The target is a DUF424 family protein from a Candidatus Aenigmatarchaeota archaeon.

Target sequence: MRAQQPNPSDPKKFWCKVYQTKHEVVAAICDEDVLGRTLEDEKFKLTVNRSFYGGLLIGERVALKIMQKVTIGNLMGEHIVEVALRGGFITRENLIFIDGVPHAQFAKLNQR

Starting nanobody, numbered sequentially along the chain: EVQLVESGGGLVQAGGSLRLSCVASGITVGYLLLAWYRQPPGNERDWVATILLGSTGYADSVKGRFTVSRDNAKNTLYLQMNSLEPEDTATYYCWDNLHRIWGQGTLVTVSS

Modelled complex:
């Protein structure tokens, strides 16, 4: 059975889990359809772990607000990475690709 | 300030084992893409291993012999090196991809 044609106006959703550590607030955010996938290329075999990313399902506006508030972002997926690029949280130099899926991390300035 | 400090290098006979440590300060290792590189004498730095969350990747030349891991409580990245060969002789560096920071390196010499 062929998947239904996607609706172009459907908002993209993201899985997000926030961690408070002794020194950092970390947001783990991934595209909705990336959670639980195993990504594999010559350098990596990575499962996009539900234990790390599998929190609340949020929209782009909430994802941007969370990225503004946290000290570290850990991002997995084409769509969340594009949101972070547009929001100025990362640059293309921050990207790595695992099985064609972009991953990026950002940190706020290290004067903390 | 963010710092990485490697240790555990030394002289070892072929077939032996060493465990390298990379102690981090100013960051939390558990959420970052961290890597080990090595620089053989007179050569460029070569990728050895990467850890991202619970997933690891290895260069073909070290697969099955080296294991990267971390201890979040000690904020430390490890490289367990078994079945060492003279070709493993190099200065080993840890790398923090997010902050683009190298450690000072630790020399490993493997004699026949």
């Amino acid at each position: 059975m062929r998947a239904q044609q996607p609706n172009p106006s459907d908002p993209k959703k993201f899985w997000c889990k926030v961690y408070q550590t002794k020194h950092e607030v970390v947001a783990a955010i991934c595209d909705e359809d990336v959670l639980g996938r195993t990504l594999e290329d010559e350098k990596f075999k990575l499962t996009v772990n539900r234990s790390f990313y599998g929190g609340l399902l949020i929209g782009e506006r909430v994802a941007l607000k969370i990225m503004q508030k946290v000290t570290i972002g850990n991002l997995m997926g084409e769509h969340i990475v594009e949101v972070a690029l547009r929001g100025g949280f990362i640059t293309r130099e921050n990207l790595i690709f695992i099985d064609g899926v972009p991953h990026a991390q950002f940190a706020k300035l290290n004067q903390r | 300030e963010v710092q990485l400090v490697e240790s555990g290098g030394g002289l070892v006979q072929a077939g032996g084992s060493l465990r390298l440590s990379c102690v981090a300060s100013g960051i939390t290792v558990g959420y970052l893409l961290l890597a080990w590189y090595r620089q053989p004498p007179g050569n460029e730095r070569d990728w050895v291993a990467t850890i991202l969350l619970g997933s690891t990747g290895y260069a073909d030349s070290v697969k099955g012999r080296f294991t990267v891991s971390r201890d979040n409580a000690k904020n430390t990245l490890y490289l367990q090196m078994n079945s060492l060969e003279p070709e493993d002789t190099a200065t080993y560096y840890c790398w923090d991809n997010l902050h683009r920071i190298w450690g000072q390196g630790t020399l490993v010499t493997v004699s026949s």

All structures here are predicted, and each effect comes from a computed interface score rather than an experiment.

The first mutant, G26L, is level with the starting design by the score. In CDR1, the glycine grazes the target's E24, and the leucine only adds a brush against H23, while the binder's L33 loses its packing on target I96. The added side chain finds little to grip on this polar loop, and the starting design remains the template.

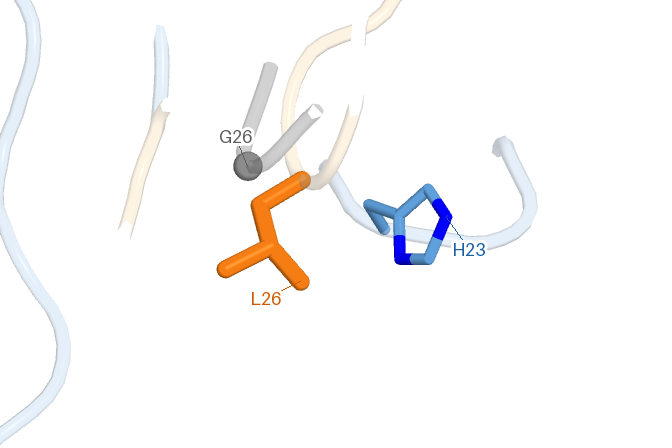
G26L near target H23, with the old side chain gray, the new one orange and target residues blue, as in all the close-ups. Only one of the repeated predictions is pictured each time, with dashes for its possible hydrogen bonds; the text goes by what most predictions agree on, which may be fewer bonds.

With S55G, the modelled interaction gets much stronger. This CDR2 serine packs against the target's L46, whereas glycine hardly touches K45 and L46. The gains are next door: binder G54 and T56 form backbone-to-backbone hydrogen bonds with target T47 and K45. The binder's L52 also trades target H103 for F44, and its Y31 leaves target F52. Removing the side chain probably lets CDR2 lie close enough to pair with the target's strand, as in a β-sheet. This mutant becomes the template.

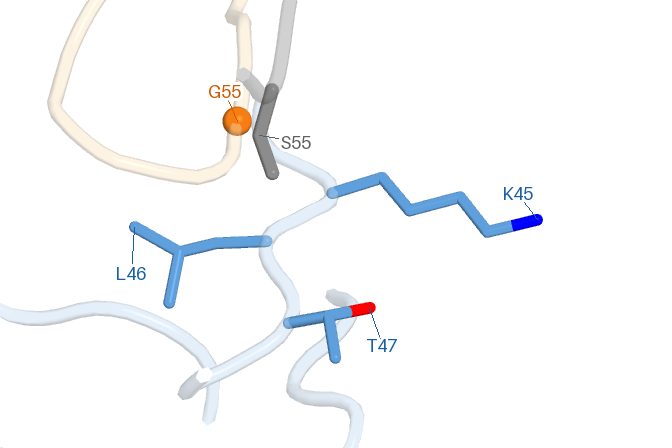
S55G beside target K45, L46 and T47.

Y31F is predicted to leave binding essentially unchanged. In CDR1, phenylalanine keeps the tyrosine's packing on target Y19 and V26 and its backbone hydrogen bonds to N74 and Q105, losing only the packing on T21. The hydroxyl appears dispensable, but removing it gains nothing, so the tyrosine stays.

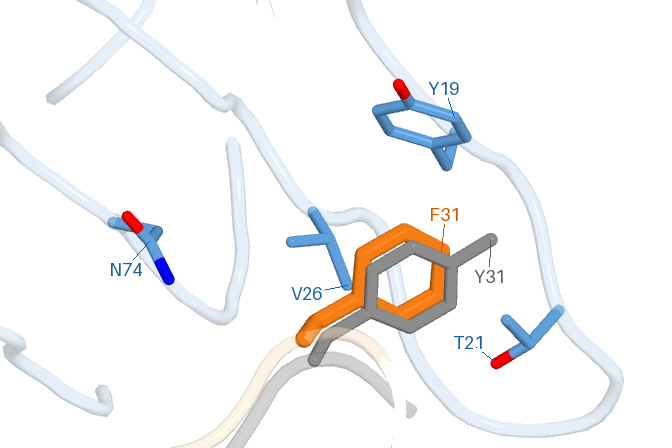
Y31F among target Y19, T21, V26 and N74.

G55L+Y58F underperforms the template by a wide margin in silico. The new leucine packs on target L46 and I98, but the binder's L52 loses its hold on F44 and L46. Further along CDR2, F58 lacks the backbone hydrogen bond that Y58 makes with target K43. Crowding at position 55 is a plausible cause, though this pair alone cannot separate the two substitutions.

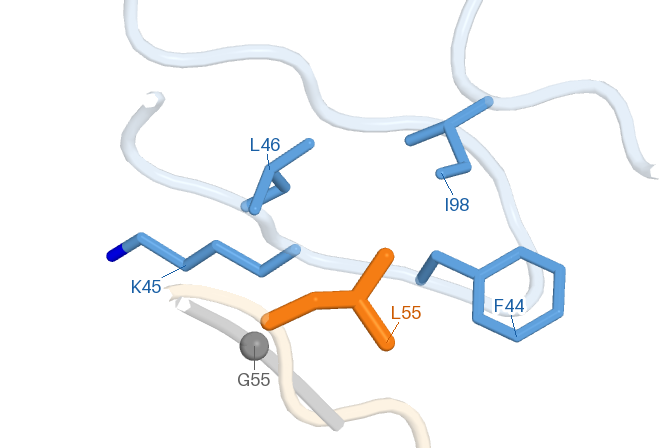
G55L with target F44, K45, L46 and I98.

Y31M+G57Q is far inferior by the score. In the template, Y31 packs on target Y19, T21 and V26, and G57 in CDR2 lightly touches K43 and F44. The mutant cannot be placed reliably on the target, so there are no new contacts to interpret. Losing the ring or crowding the paired strand could each contribute.

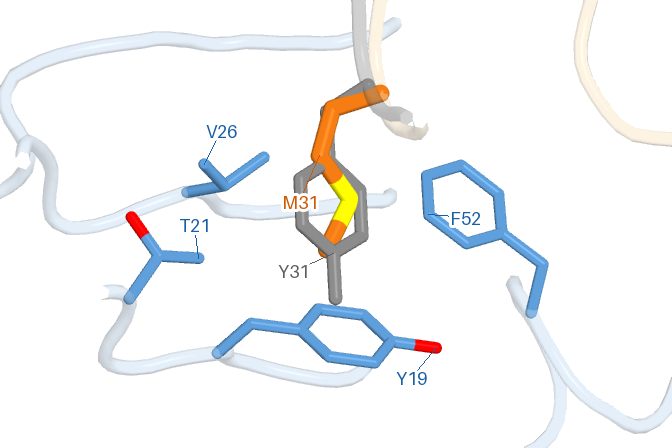
Y31M with target Y19, T21, V26 and F52.

L53V+H99R is predicted to boost binding. In CDR2, L53 packs on the target's F52, Y53 and N74; the smaller valine keeps only F52, on which the binder's Y31 now packs too. In CDR3, H99 just reaches target A107, while the long, positively charged arginine forms a salt bridge with E24. Either the charge pairing or a better fit around F52 could explain the gain, and both substitutions enter the template.

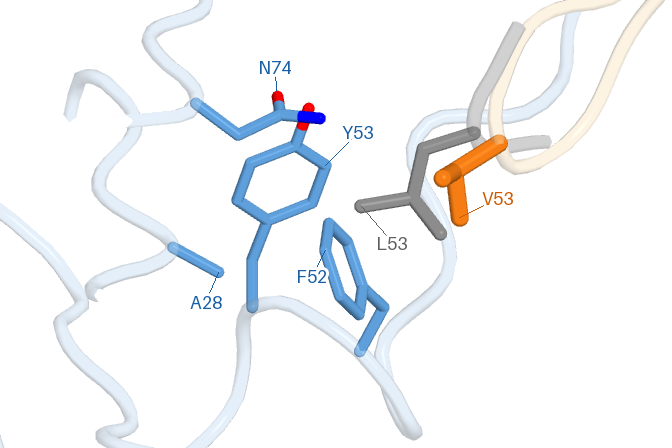
L53V with target A28, F52, Y53 and N74.

For Y58E, the modelled interaction holds steady. Tyrosine and glutamate both make the backbone-to-backbone hydrogen bond with target K43, and the new negative charge forms no salt bridge with that lysine. The position seems to contribute mainly through its main chain, and Y58 is retained.

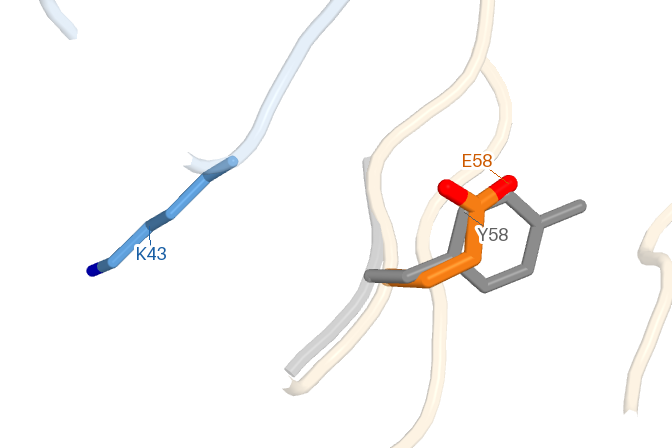
Y58E next to target K43.

N97H performs on a par with the template in silico. Neither asparagine nor histidine makes a consistent contact with the target from this CDR3 position, which probably explains the indifference. The substitution is not kept.

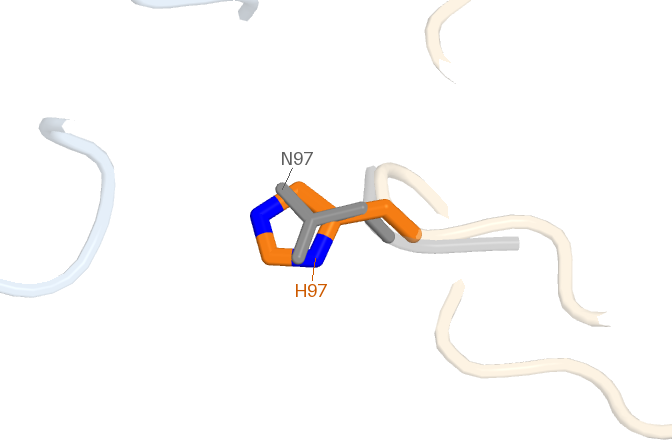
N97H, with no target residue close enough to be drawn.

R100K is neither superior nor inferior by the score. The CDR3 arginine skims the target's helical E93 and N94, and lysine makes no lasting contact at all. A positive charge near a glutamate may look useful, but neither side chain forms a salt bridge here, and R100 stays.

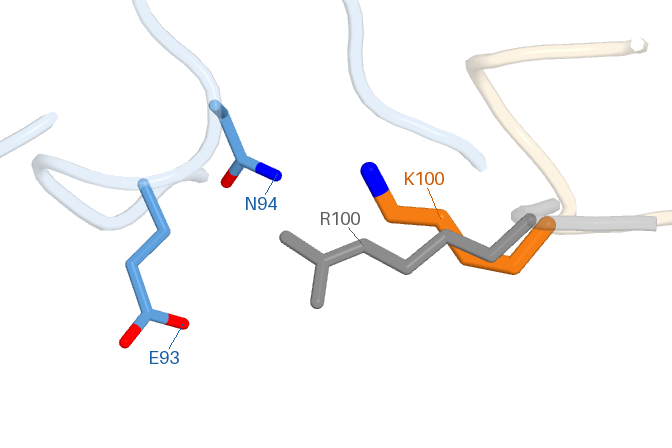
R100K near target E93 and N94.

I27L+T28H has no appreciable effect on predicted binding. Position 27 in CDR1 gives up its faint touch on target E24, while histidine at 28 packs on T21, where threonine only brushes T21, H23 and E24. One firmer contact on this loop is apparently too little to matter, and neither substitution is adopted.

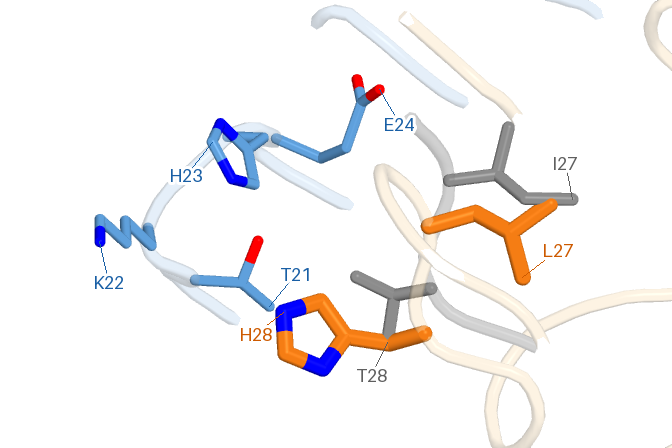
I27L+T28H along target T21, K22, H23 and E24.

The modelled interaction gets much weaker with G55D. The glycine sits lightly against target K45 and L46, whereas the aspartate mutant has no dependable predicted placement. With no contacts to read, the reason is uncertain. A side chain may simply not fit where the backbones meet, and burying a charge beside L46 would add to the cost.

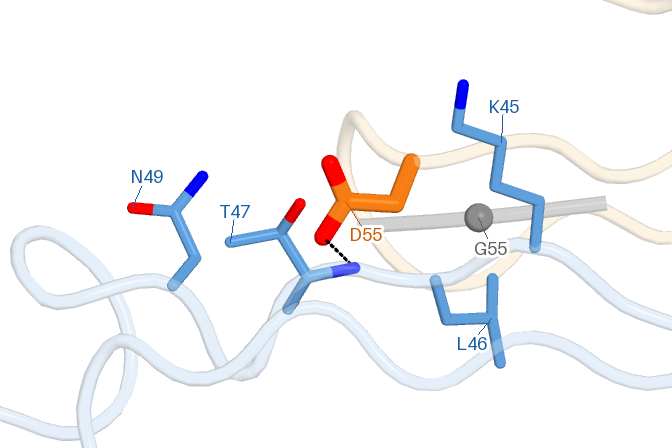
G55D with target K45, L46, T47 and N49.

I27F matches the template by the score. Isoleucine grazes target E24, and the larger phenylalanine grazes H23 as well without packing on either. As at position 26, extra hydrophobic bulk seems to find no partner on this loop, so I27 remains.

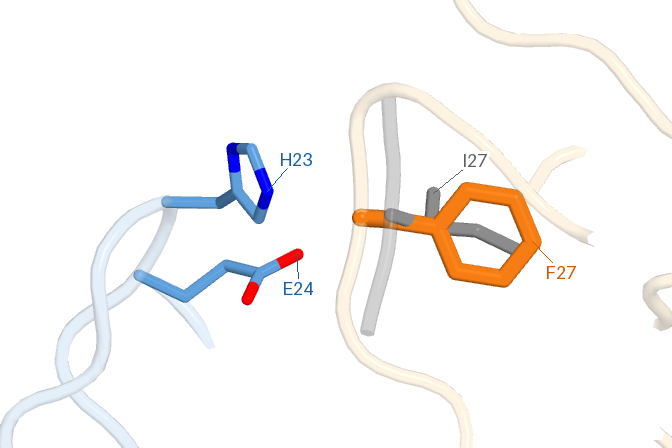
I27F near target H23 and E24.

G54T neither outperforms nor underperforms in silico. Threonine preserves the glycine's backbone pairing with target T47, adds a side-chain hydrogen bond to that residue's backbone, and packs on N49 and F52. Meanwhile, the binder's Y31 loses its backbone hydrogen bond to target N74, which may offset these gains. Position 54 evidently has room for a side chain, but the template keeps glycine.

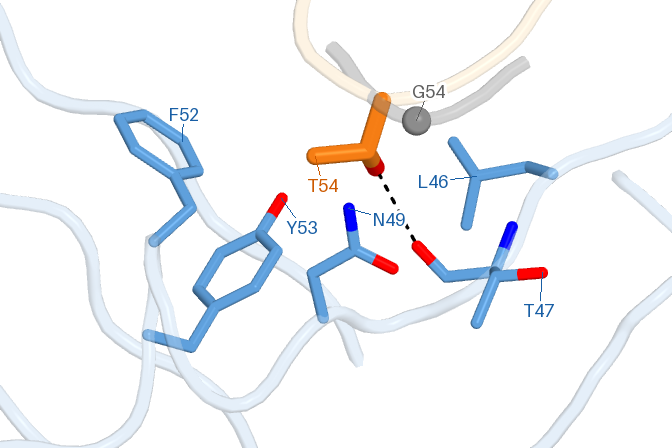
G54T with target L46, T47, N49, F52 and Y53.

Predicted binding stays about the same with Y31L. Leucine retains the packing on target V26 and F52 but loses Y19, T21 and the backbone hydrogen bond to N74. Hydrophobic cover of V26 may be sufficient, since tyrosine, phenylalanine and leucine all provide it. Y31 is carried on.

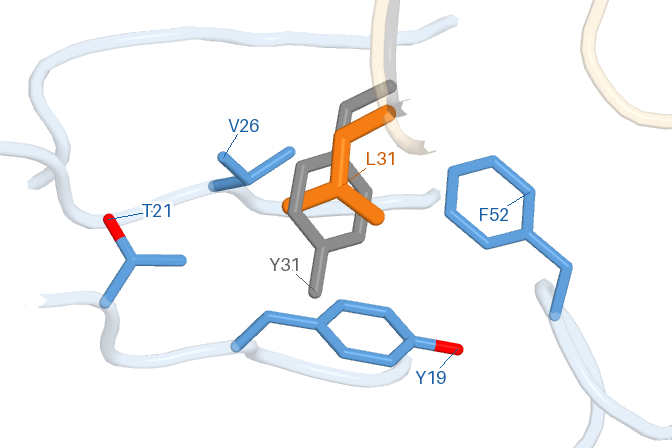
Y31L among target Y19, T21, V26 and F52.

L32F leaves the modelled interaction much as it is. This CDR1 leucine makes glancing contact with target I72 and Q105, and phenylalanine makes similarly slight contact with E24, N74 and Q105. The ring is accommodated without packing firmly, and it is not taken forward.

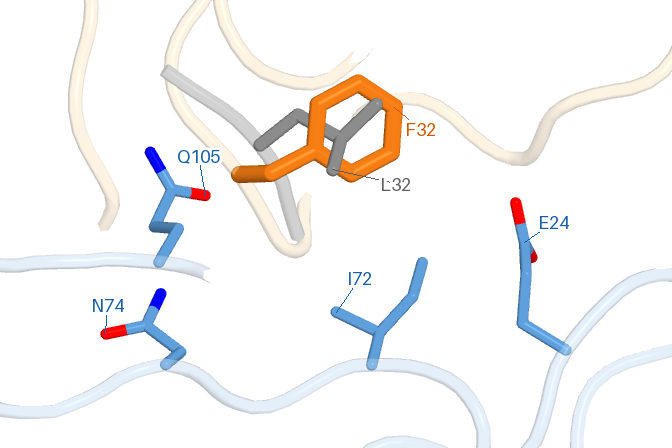
L32F with target E24, I72, N74 and Q105.

G55L on its own is predicted to diminish binding sharply. Where glycine scarcely touches the target, leucine packs on F44, L46 and I98. The binder's L52, however, loses F44 and L46 and shifts to H103, while its V53 picks up target N49. The new side chain seems to take over surface that L52 already covers, disturbing the fit of CDR2. This substitution could therefore account for the poor showing of G55L+Y58F without any help from position 58.

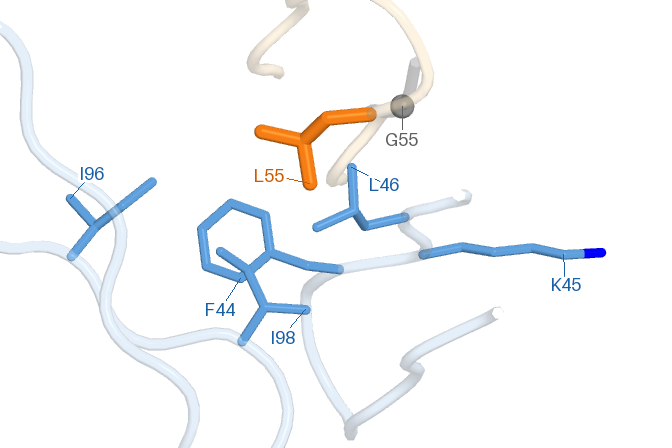
G55L with target F44, K45, L46, I96 and I98.

By the score, L32V is equivalent to the template. Valine touches target I72 and Q105 as lightly as leucine does. With both a smaller and a larger hydrophobic residue tolerated, size seems to matter little here, and L32 is kept.

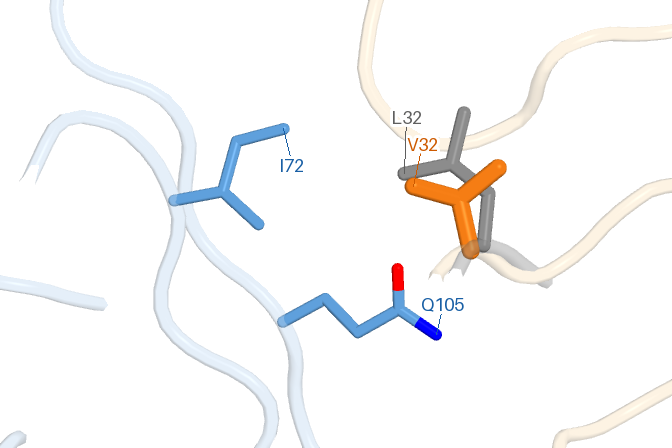
L32V beside target I72 and Q105.

G55W underperforms badly in silico. Like leucine, tryptophan replaces the glycine's light contact with packing on target F44, L46 and I98, and the binder's L52 again moves from F44 and L46 to H103. Serine, aspartate, leucine and tryptophan all fare much worse than glycine despite their different chemistry, which suggests that this position needs to have no side chain.

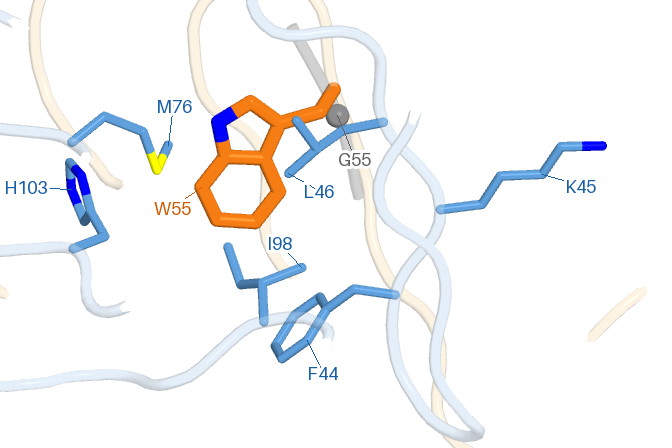
G55W with target F44, K45, L46, M76, I98 and H103.

L98A outperforms the template in silico. The CDR3 leucine packs on target I72, Q105, F106 and A107. Alanine keeps Q105 and F106 and gains a backbone-to-backbone hydrogen bond with A107. In CDR1, the binder's T28 now packs on and hydrogen bonds to target T21, and its backbone bonds to E24. The smaller side chain probably lets CDR3 approach the target's strand and CDR1 settle closer. This mutant becomes the template.

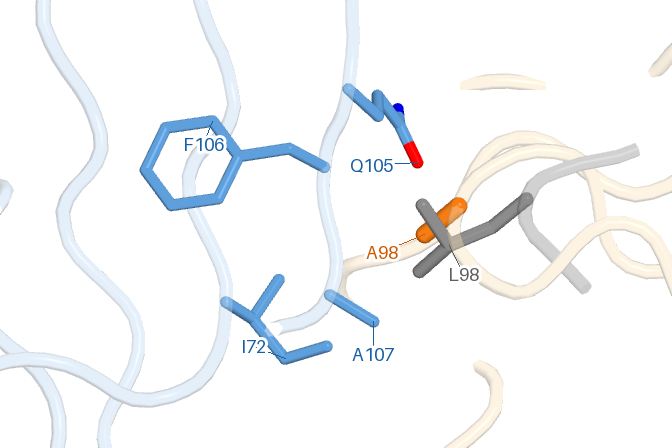
L98A with target I72, Q105, F106 and A107.

The best design overall carries L53V+S55G+L98A+H99R and is far superior to the starting nanobody by the score, with a confidently predicted interface.

Final sequence: EVQLVESGGGLVQAGGSLRLSCVASGITVGYLLLAWYRQPPGNERDWVATILVGGTGYADSVKGRFTVSRDNAKNTLYLQMNSLEPEDTATYYCWDNARRIWGQGTLVTVSS

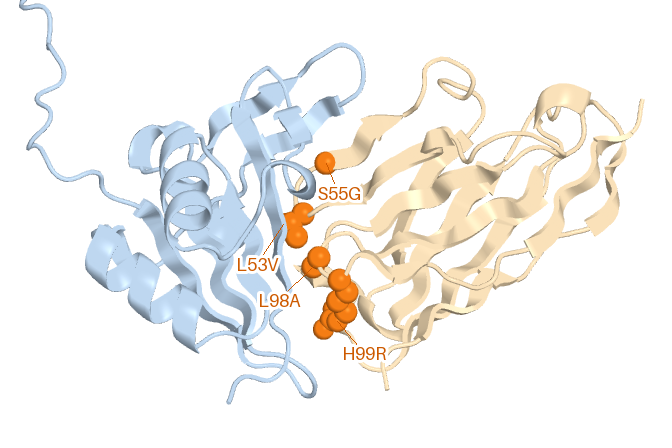
The whole final complex, with the target pale blue, the binder pale orange and the side chains that differ from the start as orange spheres.

Above all, the predictions favor a binder that brings its backbone close to this target's strands. In CDR2, positions 54, 56 and 58 pair with target T47, K45 and K43, and position 55 needs glycine. In CDR3, alanine is preferred over leucine at 98, where the backbone bonds to target A107.

Hydrophobic side chains supply the surrounding packing. The binder's W47 and T50 cover target F44, its L52 lies on L46 and H103, its V53 on F52, and its L33 on I96. Position 31 accepts an aromatic residue or leucine over target V26. At the polar edge, binder T28 hydrogen bonds to target T21, and R99 forms a salt bridge with E24, although the benefit of R99 is seen only together with V53.

The predictions argue against a side chain at 55, even one that makes new hydrophobic contacts, and against the Y31M+G57Q combination. They offer little reward for the substitutions tried at binder positions 26, 27, 32, 97 and 100, where contact is slight or absent. On this target, making room for backbone hydrogen bonds is predicted to do more for binding than adding bulk.